A lone lysine, set on a strand among hydrophobic residues and close to acidic ones, was the most distinctive residue of this site on the chaperone NapD from Ramlibacter. The binder was a nanobody, numbered here sequentially along its chain rather than by an antibody scheme. Nothing was measured: all structures and binding effects are computational predictions.

Target sequence: MTAPPDPPAGVFHVAGVLVQTLPGFQRSVGQRVAQVAGAFVHAESGDGKLVVTIESEDGAYILDQLTQLQHMSGVMSAVLVSEHSEPLSAADEVLSHDLAQDTP

Starting nanobody: DVQLVESGGGLVQPGGSLRLSCAASGRTVSDYTMGWFRQAPGKAREFVVAILPSGIKFDAVSLEGRFTISRDNAKNTVYLQINSLRPEDTAVYYCASGTSGGYLGIINDKGYDYWGQGTLVTVSS

Predicted complex (target, then binder):
């Protein structure tokens, strides 16, 4: 007997995260984030911000990674700026769409 | 009634530099997020740089700081300075304007509601 098919096998989660780094840590934080499965660093600012997405079929993984990012050396703050989930069949389109809909 | 007109594209050699211009009308460039995107043949349009109304600038990490946005409020114009040009920089470059719909909207083309026609940059190789 298997558990009922969990829509999470057909559900995809994306979190948008704005990271503020301490002076001198932007490169090292960016490199460490790039090694996290499902995490992507898209853009950086001259004042130490990184625009990050974390995606997974497991929403608990995203929350765990957000917590770990908030405690990462060189991270002053990591703020969830968007969160979205969609059926897995739309995953590629969802990522592009979610990035356009966040709020400052 | 909003128009964005890019200029300055052309054929350049690898290692060269180029400055693109985007003259805006119908929007004041200092009141809106202004961005540059590019699209290489057969590829999705990708984020290059942006400047927020506050003056904060964002650049795509993948482009390694070779691309710089600036604006001239008196001329209502934004610029894209491209340095150390590589053949993979060959693309149509688009100027875009949007209300700053948050930091994730800055890097996504769906965060911008007005677009220029594009200007072609070809890096010979």
């Amino acid at each position: 007997m298997t558990a009922p098919p969990d829509p999470p096998a057909g559900v995809f989660h994306v979190a948008g995260v704005l990271v503020q780094t301490l002076p001198g840590f932007q490169r090292s934080v960016g490199q460490r984030v790039a090694q996290v499965a499902g995490a992507f660093v898209h853009a950086e600012s001259g004042d130490g911000k990184l625009v990050v997405t974390i995606e997974s079929e497991d929403g608990a993984y995203i929350l765990d990674q957000l917590t770990q990012l908030q405690h990462m050396s060189g991270v002053m703050s990591a703020v969830l700026v968007s969160e979205h989930s969609e059926p897995l069949s739309a995953a590629d389109e969802v990522l592009s769409h979610d990035l356009a809909q966040d709020t400052p | 009634d909003v128009q964005l007109v890019e200029s300055g594209g052309g054929l350049v050699q690898p290692g060269g530099s180029l400055r693109l211009s985007c003259a805006a009308s119908g929007r004041t460039v200092s009141d809106y997020t202004m961005g540059w995107f590019r699209q290489a043949p057969g590829k999705a349009r990708e984020f290059v740089v942006a400047i927020l109304p506050s003056g904060i600038k964002f650049d795509a990490v993948s482009l390694e700081g070779r691309f710089t946005i600036s604006r001239d409020n008196a001329k209502n114009t934004v610029y894209l300075q491209i340095n150390s040009l590589r053949p993979e920089d060959t693309a149509v470059y688009y100027c875009a304007s949007g209300t700053s719909g948050g930091y994730l909207g800055i890097i996504n083309d769906k965060g911008y509601d007005y677009w220029g026609q594009g200007t072609l940059v070809t890096v010979s190789s």

In the starting model, the binder's Asp59 and Val61 made backbone hydrogen bonds with target Glu44 and His42. Phe58, in CDR2, lay across target Ala43 to Ser45, Val51 and that lysine, Lys49. From CDR3, Tyr103 rested on target Leu18 and Lys49, Leu104 on Gly16 and Val81, and Ile107 on His42 and Val51. Each step made substitutions in the parent, the best nanobody up to that point.

## Step 1: positions 104 and 110

As a result of Leu104Met/Lys110Arg, predicted affinity fell sharply. Leu104 had sat against target Gly16 and Val81, while Lys110 had only grazed His97 in the target's C-terminal tail. The variant could not be placed reliably, so there were no new contacts to explain the loss.

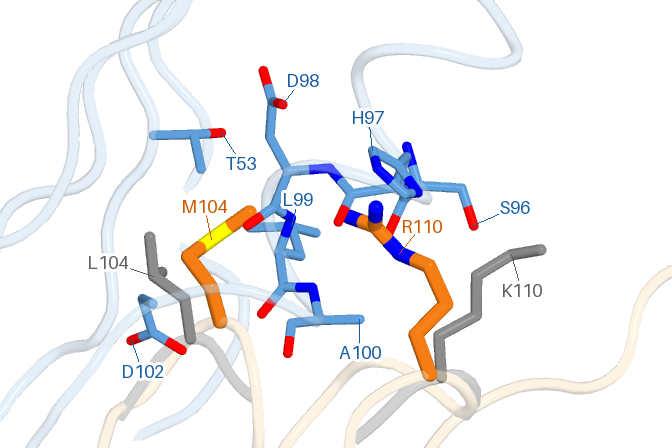
Leu104Met/Lys110Arg laid onto the parent's pose near target Thr53 and Ser96 to Ala100, with old side chains gray, new ones orange and target residues blue. These views use one predicted model apiece and draw its polar contacts as dashes; the text follows the consensus of the predictions, so the two can differ.

## Step 2: positions 101, 103 and 104

Gly101Arg/Tyr103Phe/Leu104Phe left the nanobody a much weaker predicted binder. In CDR3, a glycine with no lasting target contact became large and charged, and the residues facing target Leu18 and Gly16 both changed. No dependable pose emerged, and the three effects could not be separated.

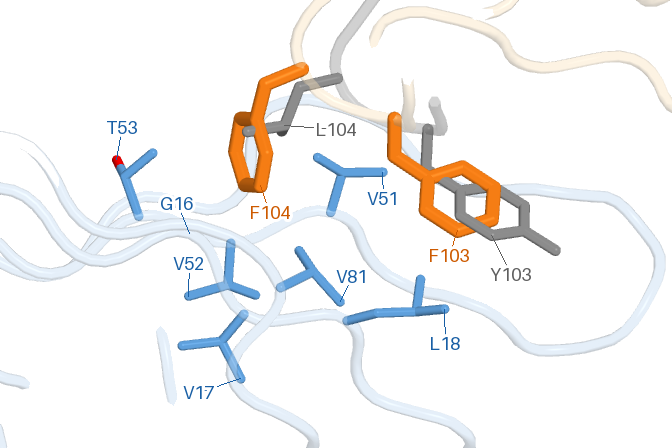
Leu104Phe and Tyr103Phe beside target Gly16, Leu18, Val51 and Val81.

## Step 3: positions 102, 104 and 110

Against the parent, Gly102Thr/Leu104Ile/Lys110Arg was predicted to bind more weakly. Ile104 reached the same target residues as leucine, Gly16 and Val81, and neither Thr102 nor Arg110 engaged the target steadily. The pose shifted, and binder Lys57 gained a backbone hydrogen bond to target Gly46. These contacts did not account for the decline.

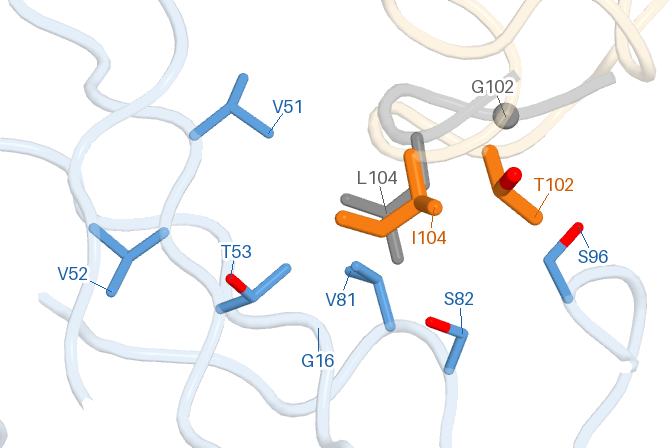
Leu104Ile and Gly102Thr near target Gly16, Val51, Thr53 and Val81.

## Step 4: positions 104, 108 and 110

Predicted affinity after Leu104Phe/Asn108Leu/Lys110Ser improved, and this variant became the parent. Where leucine had met only target Gly16 and Val81, Phe104 also covered Val17, Val51, Val52 and Thr53, and made a backbone hydrogen bond to target Asp102. Glycine has no side chain, so Gly16 plausibly leaves a hollow among the valines that suits a flat ring.

Leu108 picked up target Leu99, Ser110 hydrogen-bonded to the backbone of target Ser96, and the bond from binder Lys57 to target Gly46 appeared again. This step alone could not apportion the credit, but it showed that Phe104 was compatible with a good pose, despite step 2.

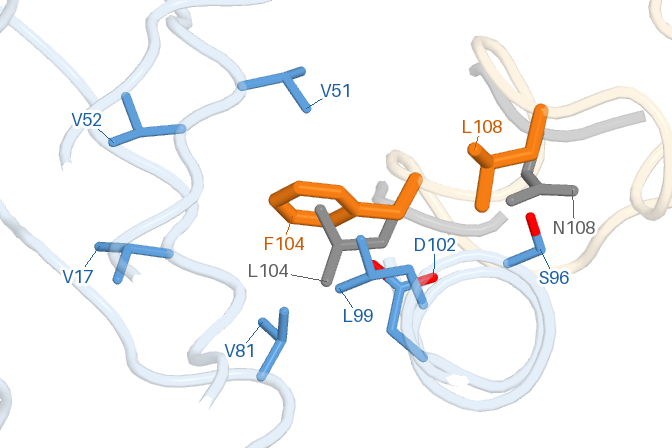
Leu104Phe and Asn108Leu with target Val17, Val51, Val81 and Leu99.

## Step 5: positions 58, 101 and 104

With Phe58Leu/Gly101Arg/Phe104Asn, predicted affinity dropped steeply, and no credible pose remained. The variant lacked both the ring over target Ser45, Lys49 and Val51 and the ring over Gly16, the latter replaced by a small polar amide. Lost hydrophobic packing was a likely cause, although Arg101 had also been present in the collapse at step 2.

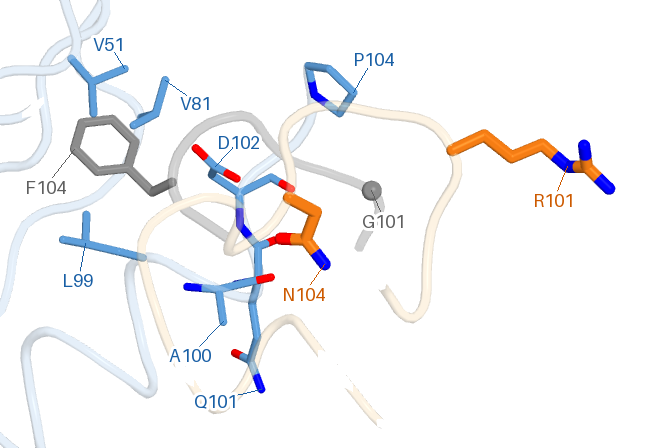
Phe104Asn and Gly101Arg laid onto the parent's pose, near target Val51, Val81 and Leu99 to Asp102.

## Step 6: position 103

Tyr103Glu made the nanobody a stronger predicted binder and was carried forward. Like tyrosine, glutamate lay against target Leu18 and Lys49, but it added a salt bridge to the lysine. Its methylenes could supply the packing while its carboxylate met the charge, which apparently outweighed having target Asp47 nearby. Framework Phe47 of the binder also came to rest on target Ala43.

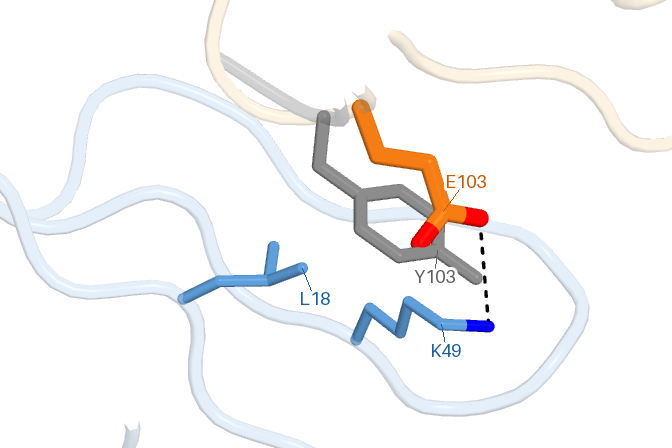
Tyr103Glu with target Leu18 and Lys49, the old binder laid onto the new pose.

## Step 7: positions 58, 104 and 108

The Phe58Gly/Phe104Glu/Leu108Asn variant was predicted to bind less tightly than the parent, and it adopted a different pose. Gly58 merely brushed target Gly24 and Phe25, outside the original site, while Glu104 and Asn108 had no consistent partners. Removing one ring and putting a charge in place of the other probably left too little to hold the original arrangement.

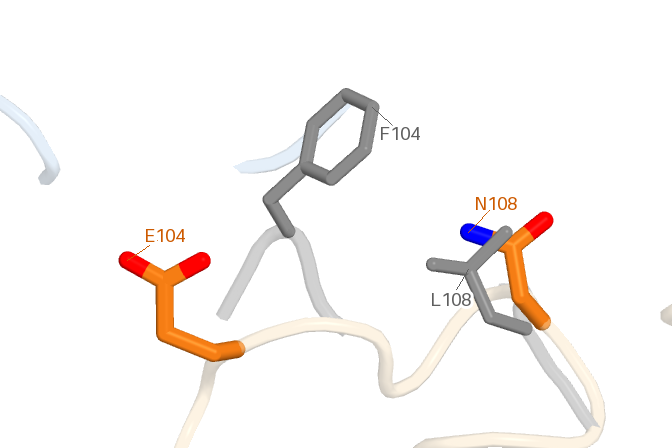
Phe104Glu and Leu108Asn, the old binder laid onto the new pose, with no target residue close enough to draw.

## Step 8: positions 58, 109 and 110

Modelled affinity after Phe58Leu/Asp109Asn/Ser110Asp was reduced. Leu58 kept target Ser45 but fell short of Lys49 and Val51, which the ring had covered. Asp110 brought a negative charge near target Asp98, and Asn109 stayed uninvolved. Elsewhere, binder Phe47 left target Ala43, Phe104 exchanged Thr53 for Val17, and Glu103 gained Val51. Either the smaller side chain at 58 or the repulsion at 110 could have been responsible.

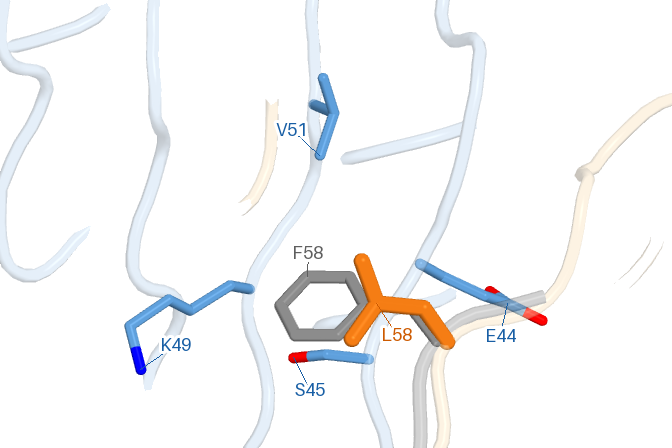
Phe58Leu against target Glu44, Ser45, Lys49 and Val51.

## Step 9: position 104

As a result of Phe104Leu, predicted affinity decreased. Leucine retained target Gly16 and Val81 but gave up Val51 and Thr53. This reversion isolated one of the substitutions from step 4 and showed that the ring mattered in its own right, probably by spanning more of the sheet.

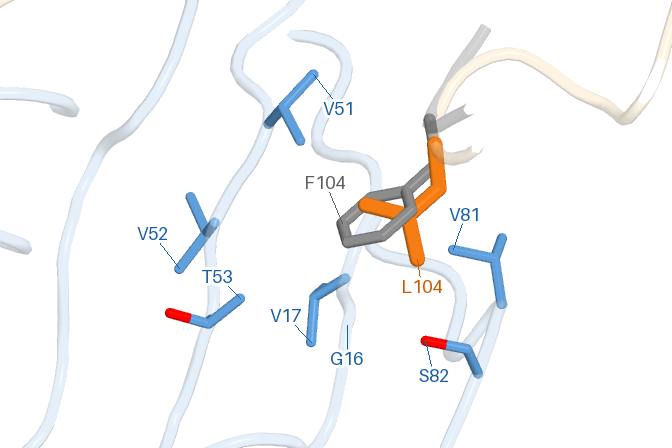
Phe104Leu over target Gly16, Val51, Thr53 and Val81.

## Step 10: positions 56, 58 and 104

Ile56Leu/Phe58Leu/Phe104Leu left a far weaker predicted binder, with no trustworthy pose. Ile56, in CDR2, had leaned on target Asp47, and both phenylalanines had reached Val51. All three replacements were hydrophobic, which suggested that shape and reach mattered as well. The loss exceeded that from Phe104Leu alone, so the CDR2 substitutions seemed to add to it.

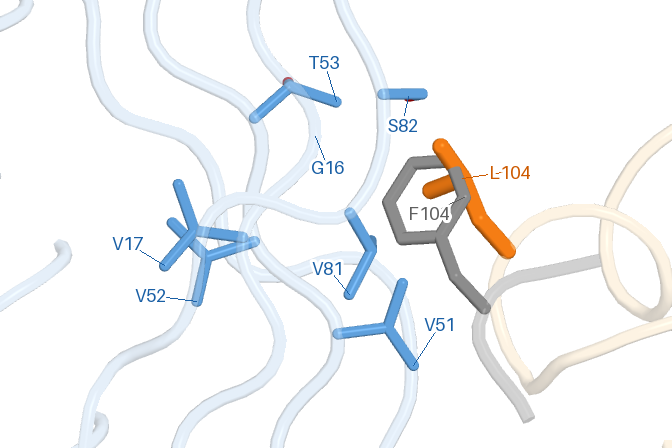
Phe104Leu with target Gly16, Val17, Val51 and Val81.

## Step 11: position 104

Compared with the parent, Phe104Ile was expected to bind more weakly. Isoleucine held target Gly16, Val51 and Val81 but missed Thr53. As with leucine, a branched aliphatic chain appeared to fill this patch less completely than the ring.

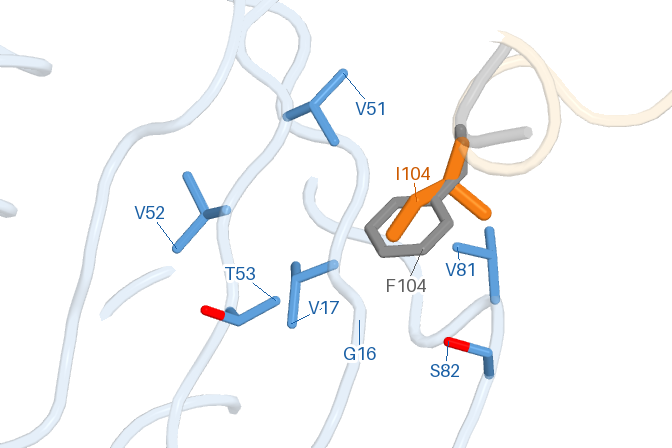
Phe104Ile beside target Gly16, Val51, Thr53 and Val81.

## Step 12: positions 56 and 109

Predicted affinity after Ile56His/Asp109Met declined. His56 only skimmed target Asp47 and Lys49, where isoleucine had rested on Asp47, and the neighbouring backbone bond from binder Lys57 to target Gly46 disappeared. Met109, unlike the aspartate, found partners in target Asp102 and Pro104, but this packing on the tail did not rescue the variant.

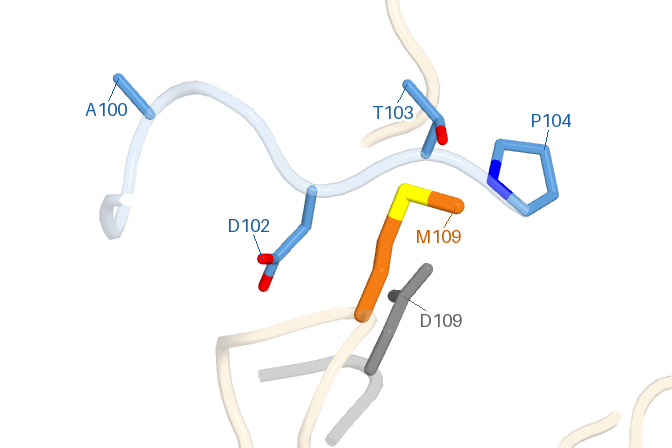
Asp109Met near target Ala100, Asp102, Thr103 and Pro104.

## Step 13: positions 59 and 103

With Asp59Glu/Glu103Leu, computed affinity decreased greatly. Glu59 preserved the backbone bond to target Glu44 and no longer held its charge close to that residue. Leu103 kept target Leu18 but lost both the packing and the salt bridge with Lys49. Given step 6, losing the lysine was the likelier cause, though Asp59Glu was never tried alone.

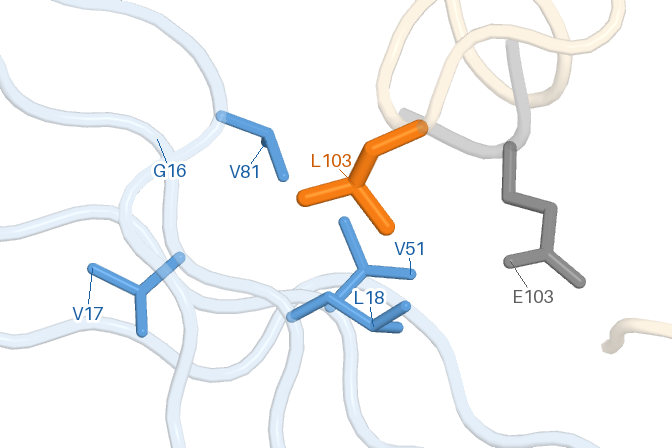
Glu103Leu near target Gly16, Leu18 and Val51, the old binder laid onto the new pose.

## Step 14: positions 53 and 110

Pro53Ala/Ser110Arg left the nanobody about as good a predicted binder as before, and the parent was retained. Binder position 53 had no stable target contact with either residue. Whereas serine had barely reached the tail, Arg110 lay on target His97 and Ala100 and hydrogen-bonded to the His97 backbone. Leu108 also gained target Ala100, and the charge of Asp59 was no longer close to target Glu44. The tail may be too mobile for extra contacts there to be worth much.

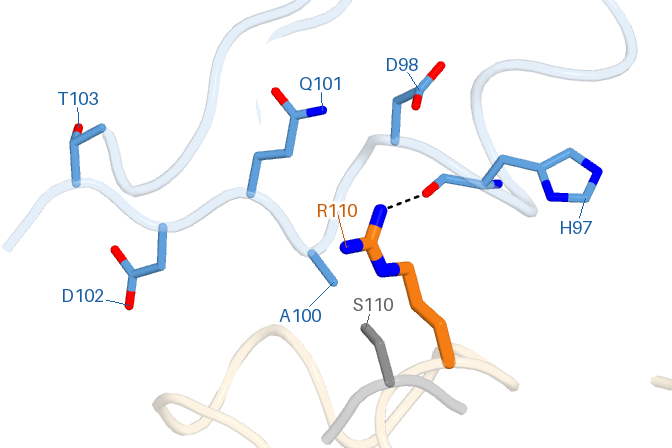
Ser110Arg alongside target His97, Asp98 and Ala100.

## Step 15: position 56

Set against the parent, Ile56His was predicted to bind less well. This time histidine hydrogen-bonded to target Asp47, replacing the isoleucine's packing, but the bond from binder Lys57 to target Gly46 was lost, as in step 12. Isoleucine may help seat CDR2 against this target loop, and an exposed side-chain hydrogen bond, competing with water, would be poor compensation.

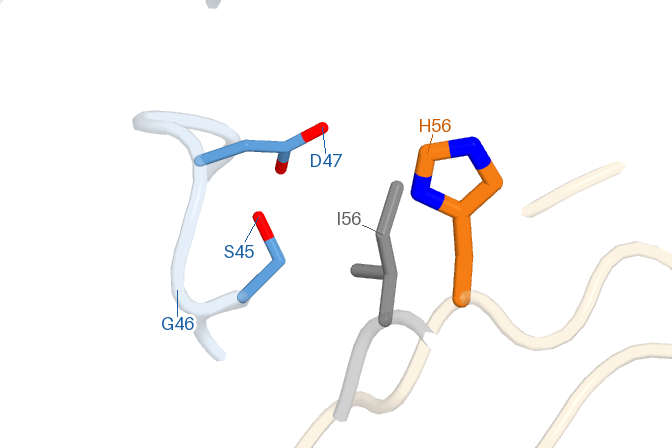
Ile56His beside target Ser45, Gly46 and Asp47.

## Step 16: positions 56, 101 and 109

Expected affinity after Ile56Glu/Gly101Asp/Asp109Pro was lower. Glu56 lay on target Ser45 and Lys49 and formed a salt bridge with the lysine, but it also sat near the like charge of Asp47, and binder Glu103 lost its packing on Lys49. The two glutamates may have competed for one partner. Asp101 and Pro109 made no persistent target contact, though either could have altered the shape of CDR3.

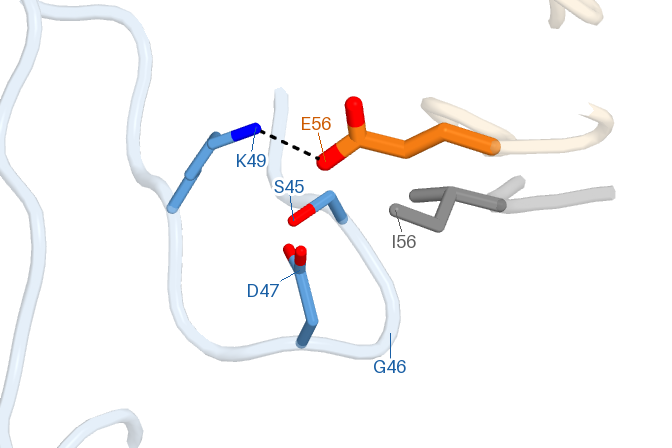
Ile56Glu with target Ser45, Gly46, Asp47 and Lys49.

## Step 17: positions 107, 109 and 110

As a result of Ile107Asn/Asp109Glu/Ser110Lys, predicted affinity fell a long way. Asn107 scarcely met target His42 and Val51, on which isoleucine had packed, and binder Phe104 lost its hold on target Gly16, Val51 and Thr53. Glu109 stayed clear of the target, and Lys110 only brushed Gln101. The simplest inference was that Ile107 and Phe104 formed one hydrophobic cluster around target Val51, which a polar residue disrupted.

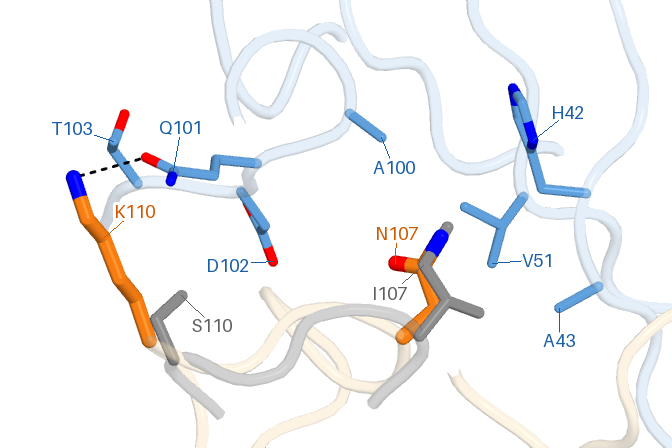
Ser110Lys and Ile107Asn near target His42, Val51, Ala100 and Gln101.

## Step 18: positions 105 and 106

Gly105Tyr/Ile106Val gave a stronger predicted binder and was kept. Neither CDR3 position had made steady target contact before. Tyr105 now lightly touched target Val81 and Ser82, while Val106 still had no partner. So little contact hardly explained the gain; replacing a flexible glycine next to Phe104 may have steadied the loop, but the two substitutions were not separated.

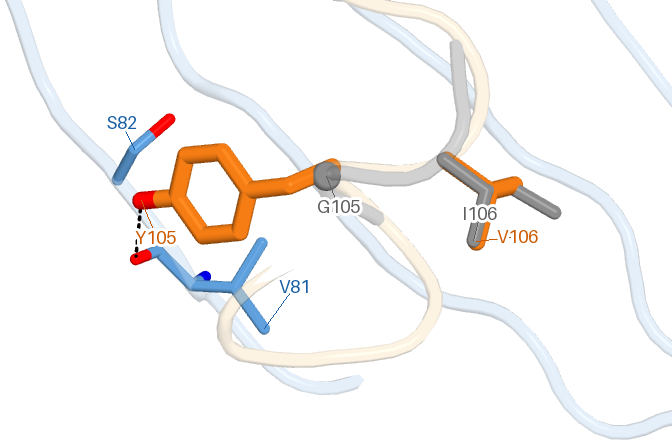
Gly105Tyr and Ile106Val beside target Val81 and Ser82.

## What the target wants

The best design came from step 18 and carried Tyr103Glu/Leu104Phe/Gly105Tyr/Ile106Val/Asn108Leu/Lys110Ser. It was predicted to bind far better than the starting nanobody, with a confidently modelled interface.

Final nanobody: DVQLVESGGGLVQPGGSLRLSCAASGRTVSDYTMGWFRQAPGKAREFVVAILPSGIKFDAVSLEGRFTISRDNAKNTVYLQINSLRPEDTAVYYCASGTSGGEFYVILDSGYDYWGQGTLVTVSS

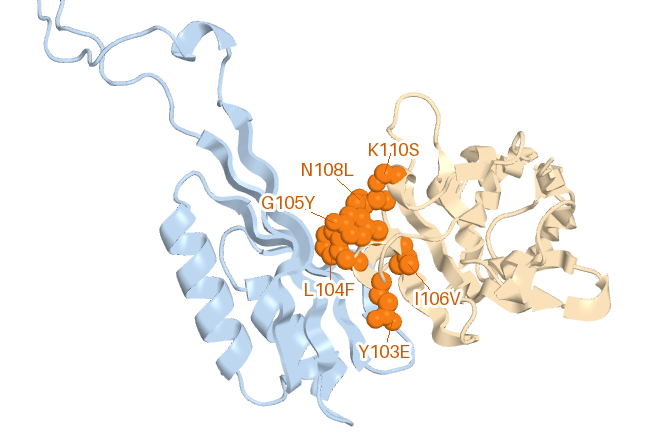
The final complex, target pale blue and binder pale orange, with side chains that differ from the start shown as orange spheres.

The predictions favored a hydrophobic core centred on target Val51. Binder position 104 was best served by phenylalanine, covering target Gly16, Val17, Val51, Thr53 and Val81; leucine and isoleucine each did worse. Phe58 and Ile107 flanked Val51, and every variant that replaced either fared worse, though always alongside other substitutions. At the edge of this core, the models preferred glutamate at 103, paired with target Lys49 and lying against Leu18.

They also favored keeping the backbone bonds from binder Lys57, Asp59 and Val61 to target Gly46, Glu44 and His42, with Ile56 resting on target Asp47. Tyr105 and Val106 were favored as a pair, for reasons that remained unclear.

The predictions argued against smaller or polar residues in the core, histidine at 56 and, less certainly, a second acid competing for target Lys49 or arginine at binder position 101. Extra contacts with the target's tail brought no clear predicted benefit by themselves.